# Reading a minibinder's interface with a bacterial DNA-binding domain

The binder covers a surface formed by short helices and a connecting loop, where arginines lie beside aromatic and small nonpolar side chains. The target is a bacterial protein containing the DNA-binding domain of methylated-DNA-[protein]-cysteine S-methyltransferase. All structures and outcomes here are model predictions, untested by experiment.

Target sequence: MNFYERVYELVRRIPAGKCASYGQLALMLGNPRASRAVGYAMRACRTPGVPCHRVVRADGSTTPAFGPGVQRAMLEAEGVPFTADGRVELGGCRWDGA

Starting binder, 79 residues: MSEKERVLAEFERLYDELDEAFDRRADRLDRIREALESDDAKREVDRRKEALVSFFVDAYRPVDNAEQRVKRALDEEEQ

The binder's helix 1 faces the target's R33, R36, A37 and Y40, while helix 2 runs from Y40 past F3 and Y4 to the loop holding N31 and R33. Every edit is to the binder, and each variant is compared with the running best, initially the starting design.

## Helix 1 and the target's R33, R36 and Y40

In the computational model, does E12->V + A26->L + V53->I tighten or loosen the complex?

Result: It loosens the predicted complex, leaving no reliable pose. Valine cannot keep binder E12's salt bridge to target R33. The other edits enlarge binder A26, against target Y40, and binder V53, against target F3, Y4, A37 and Y40. Lost charge or crowding could be responsible.

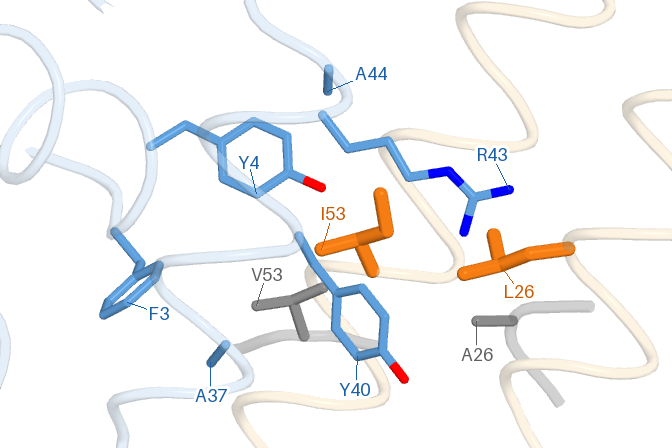
V53->I and A26->L near target F3, Y4, A37 and Y40, with old side chains gray, new ones orange and target residues blue. Only one of the repeated predictions is pictured each time, with dashes for its possible hydrogen bonds; the description keeps to bonds found in a majority of the models.

Is predicted complex formation favoured or disfavoured by E12->D + F22->H?

Result: Disfavoured, and the binder's placement becomes uncertain. Aspartate keeps the charge but has less reach toward target R33. Histidine puts a polar ring where binder F22 packs against target R36, A37 and Y40.

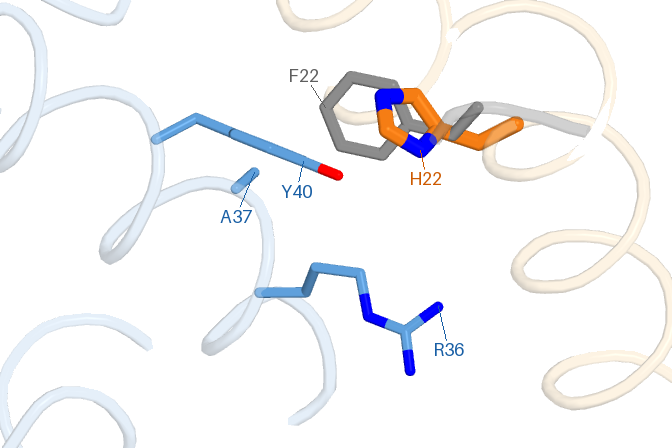
F22->H beside target R36, A37 and Y40.

Does predicted binding rise after E12->D + D23->S?

Result: No, it falls, with no dependable pose. Besides the shorter acid at binder position 12, serine removes the charge that pairs D23 with target R36. Either salt bridge could matter.

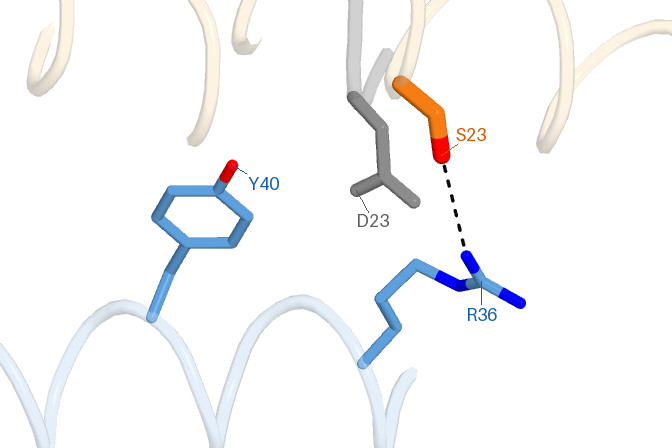
D23->S beside target R36 and Y40.

Does F22->H alone tighten or loosen the modelled complex?

Result: It loosens the complex, and the model cannot settle on a pose. This isolates binder F22: the patch formed by target A37, Y40 and the hydrocarbon stem of R36 apparently prefers a nonpolar ring.

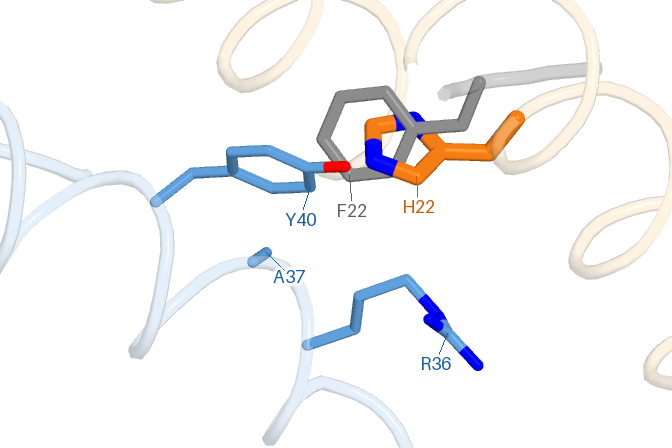
F22->H with target R36, A37 and Y40.

## Helix 2 and the surface around target F3

Is complex formation favoured or disfavoured by V57->F in the model?

Result: Strongly favoured, and this variant becomes the running best. Binder V57 packs only against target F3. Phenylalanine also reaches L29, N31, A34 and A37, keeping the backbone hydrogen bond to N31, so it probably fills a hollow that valine leaves open. Binder Y60 also gains contact with target A34, and binder D64 with target R33.

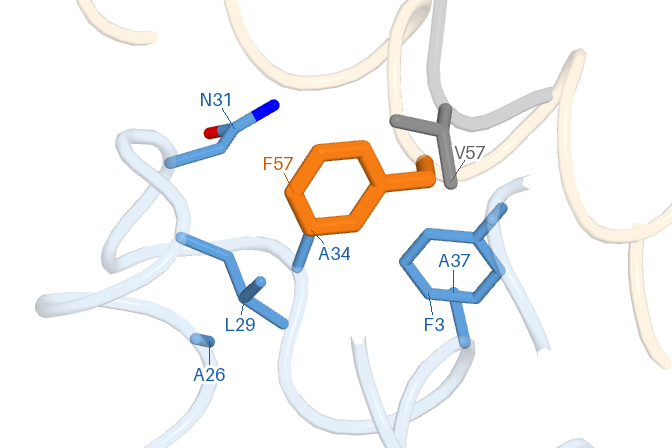
V57->F among target F3, A26, L29, N31, A34 and A37.

Does computed binding rise after F57->D?

Result: No, it falls steeply, and no credible pose remains. A short, charged side chain replaces the ring against target F3, L29, A34 and A37. Burying a carboxylate there would likely cost hydration while leaving space unfilled.

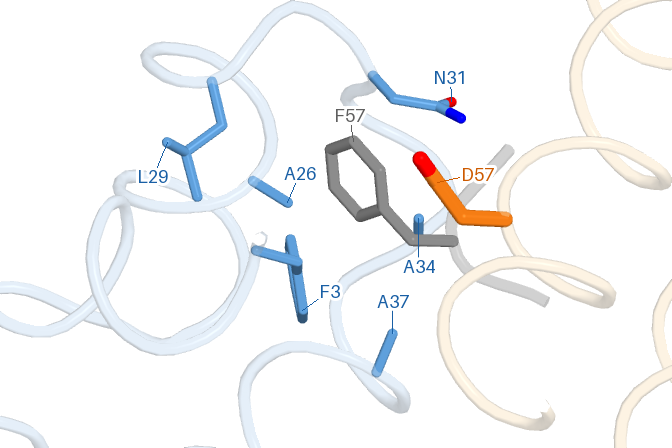
F57->D overlaid on the earlier design's pose, with target F3, L29, N31, A34 and A37.

Does F57->M + D58->A tighten or loosen the predicted complex?

Result: It loosens the complex greatly, leaving the pose unresolved. Binder D58 only grazes target N31, so suspicion falls on position 57, though the edits are not separated. Methionine is nonpolar but lacks the ring's broad, rigid face.

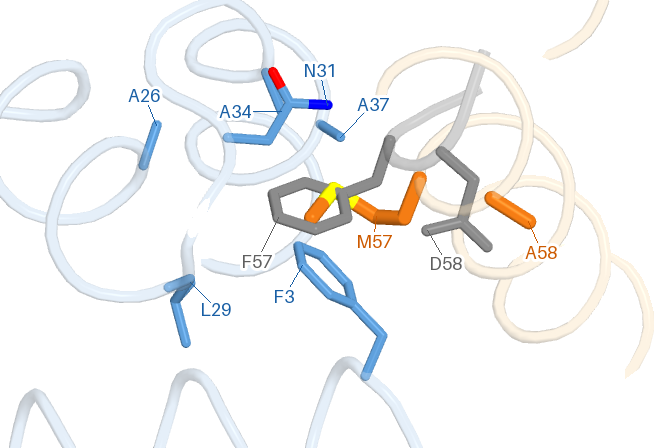
F57->M + D58->A near target F3, L29, N31, A34 and A37.

Is modelled complex formation favoured or disfavoured by K49->V + Y60->H?

Result: Strongly disfavoured. Binder K49 lies against target Y40, whereas the shorter valine loses that contact and just brushes target Y4. Histidine keeps binder Y60's contacts with target R33 and A34, but with a smaller ring. Either change may contribute.

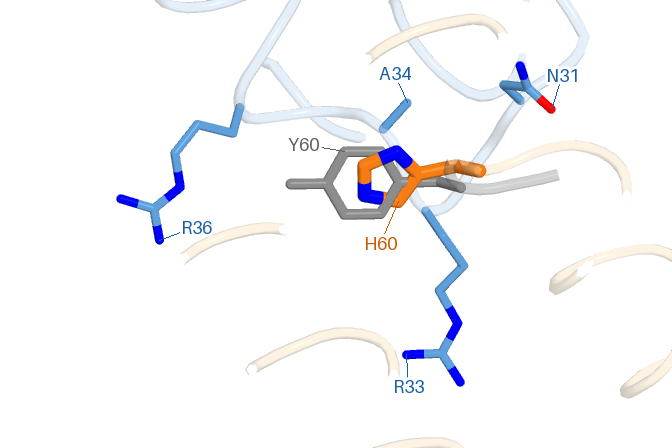
Y60->H beside target N31, R33, A34 and R36.

## Rings and charges around the target's arginines

Does predicted binding rise after Y15->F + R61->G?

Result: Yes, it rises, and both edits enter the running best. Phenylalanine packs against target R33 as tyrosine does, suggesting the hydroxyl is dispensable. Binder R61 only skims target G30 and N31, and glycine keeps a faint contact with N31. These small differences do not explain the gain.

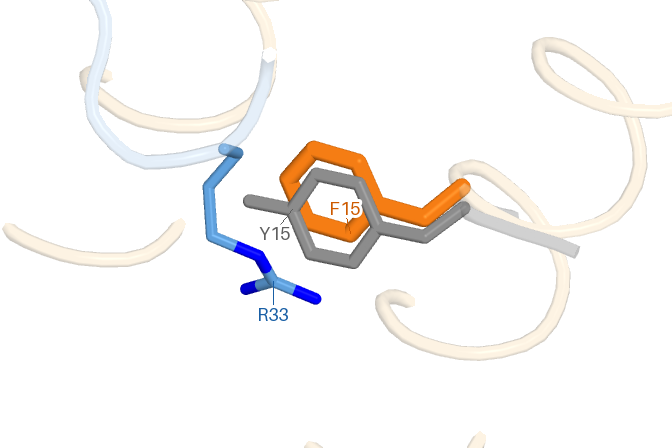
Y15->F beside target R33.

On this new background, does F22->H tighten or loosen the modelled complex?

Result: It loosens the complex sharply, with no trustworthy pose. The gains elsewhere do not appear to compensate for losing the phenyl ring against target R36, A37 and Y40.

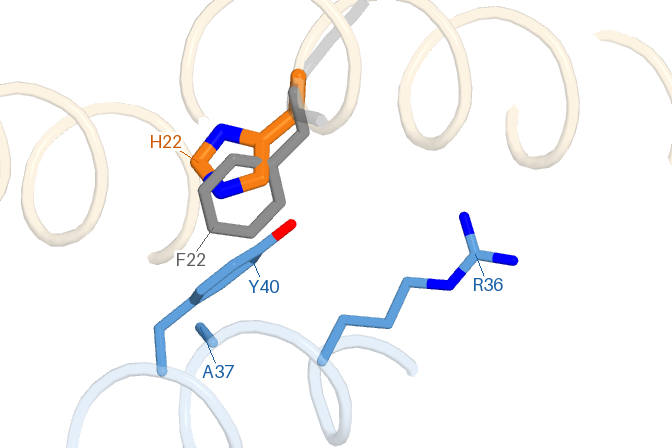
F22->H facing target R36, A37 and Y40.

Is predicted complex formation favoured or disfavoured by E12->R + F15->Q + E67->D?

Result: Strongly disfavoured, and the binder has no definite placement. In the running best, binder E12 and E67 form salt bridges with target R33 while F15 packs against it. The edits reverse one charge, shorten the other acid and remove the ring, plausibly dismantling that arginine's surroundings.

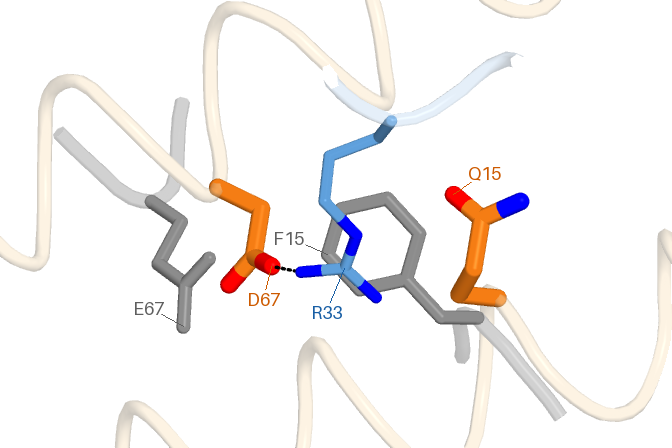
E67->D and F15->Q around target R33.

Does computed binding rise after D23->N + Y60->H?

Result: No, it falls substantially. Asparagine keeps binder D23's packing against target R36 and its hydrogen bond to target Y40, but loses the R36 salt bridge. Histidine still touches target R33 and A34. Binder F56 takes over contact with target R36 and A37 from F22, and binder D64 leaves target R33. The lost charge, smaller ring or repacking could each contribute.

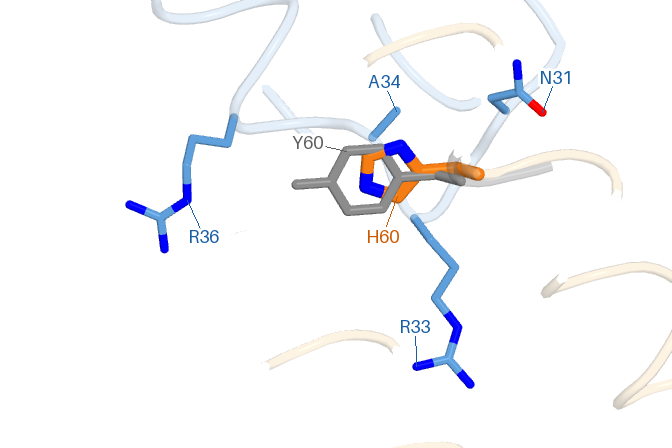
Y60->H with target N31, R33, A34 and R36.

## The target's G30 to A34 loop and its neighbours

Does F57->W + G61->R + D64->Y tighten or loosen the modelled complex?

Result: It tightens the complex, and all three edits join the running best. Tryptophan keeps phenylalanine's contacts and adds target A26. The restored binder R61 packs against target N31 and hydrogen-bonds to the backbone of G30, although it approaches the like-charged target R6. Tyrosine touches target P32 as well as R33. Broader coverage probably helps, but no edit can be credited alone.

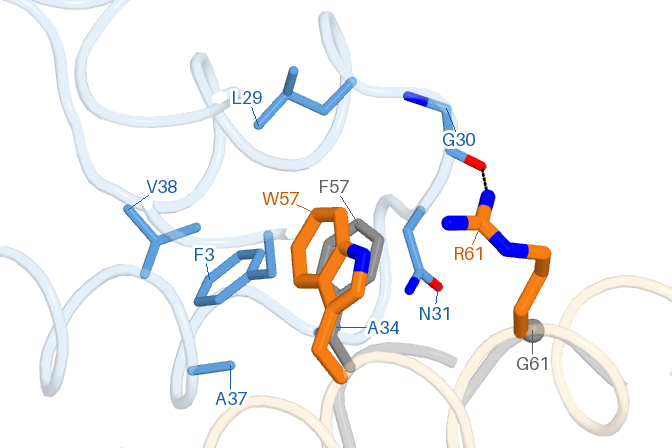
F57->W and G61->R near target F3, L29, G30, N31, A34 and A37.

Is predicted complex formation favoured or disfavoured by W57->M + Y60->Q?

Result: Strongly disfavoured. Methionine retains target F3, A34 and A37 but loses A26, L29 and N31, including the backbone hydrogen bond. Glutamine gives up target A34 while gaining hydrogen bonds to N31 and the backbone of R33. These polar links seem a poor exchange for aromatic packing.

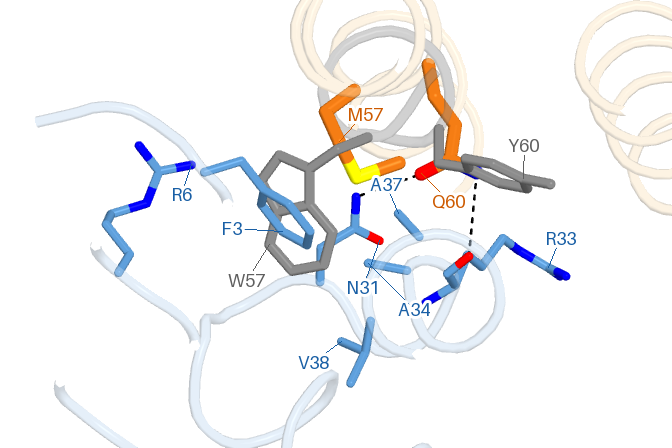
W57->M + Y60->Q near target F3, N31, R33, A34 and A37.

Does modelled binding rise after F15->V + F22->L + Y60->E?

Result: No, it falls. Valine still touches target R33, but leucine keeps only Y40 of binder F22's partners, and glutamate only A34 of binder Y60's. The salt bridges from binder E12 to target R33 and binder D19 to target R36 also disappear. The rings may help hold those arginines in position.

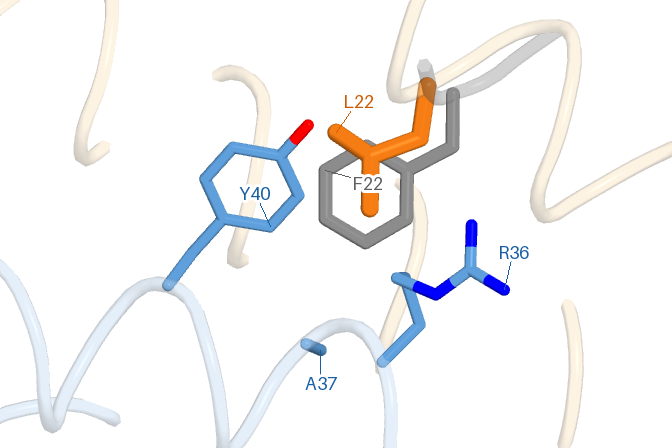
F22->L beside target R36, A37 and Y40.

Does E67->L tighten or loosen the computed complex?

Result: It loosens the complex greatly. Binder E67 pairs with target R33, whereas leucine makes no lasting target contact. Binder D19 switches from target R36 to R33, binder D16 also pairs with R33, and binder D27 picks up R36. Binder F22 loses target A37. The glutamate therefore seems to anchor an arrangement that substitute salt bridges cannot match.

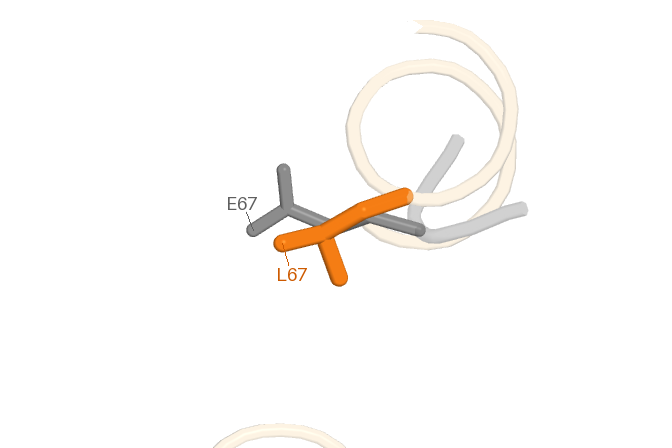
E67->L with the old binder overlaid on the new pose and no target residue near enough to draw.

## What this target wants from a binder

The best design overall is the F57->W + G61->R + D64->Y variant. Relative to the start it carries Y15->F + V57->W + D64->Y, with R61 restored. It is predicted to bind far better, with a confidently modelled interface.

Final binder: MSEKERVLAEFERLFDELDEAFDRRADRLDRIREALESDDAKREVDRRKEALVSFFWDAYRPVYNAEQRVKRALDEEEQ

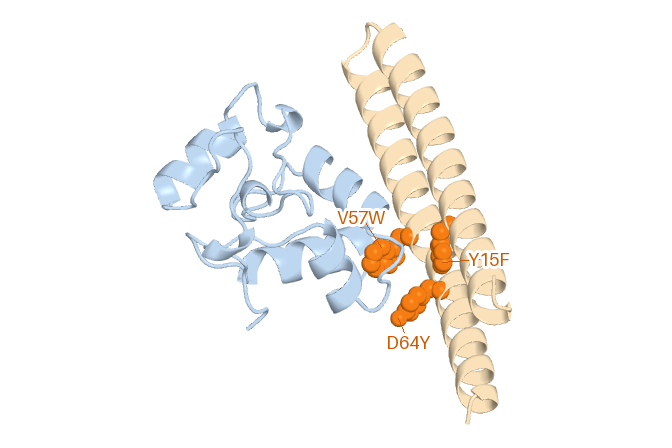
The final complex, with the target pale blue, the binder pale orange and side chains that differ from the start as orange spheres.

The predictions favour a large aromatic at binder position 57, against target F3, L29, A34 and A37, and phenylalanine at binder position 22, against target R36, A37 and Y40. Single edits support both choices.

Around target R33, they favour acids together with rings: binder E67 has the most direct support, accompanied by E12, F15, Y60 and Y64. Binder D19 and D23 pair with target R36, while binder A26, K49 and V53 cover target Y40. Evidence for these other positions comes from combined edits or contacts alone. Binder position 61 appears tolerant, since improved variants carry either glycine or arginine.

The predictions argue against a small or charged side chain at binder position 57, histidine at 22 and leucine at 67. More tentatively, avoid shrinking the ring at 60, or shortening, neutralising or reversing the acids that face the target's arginines.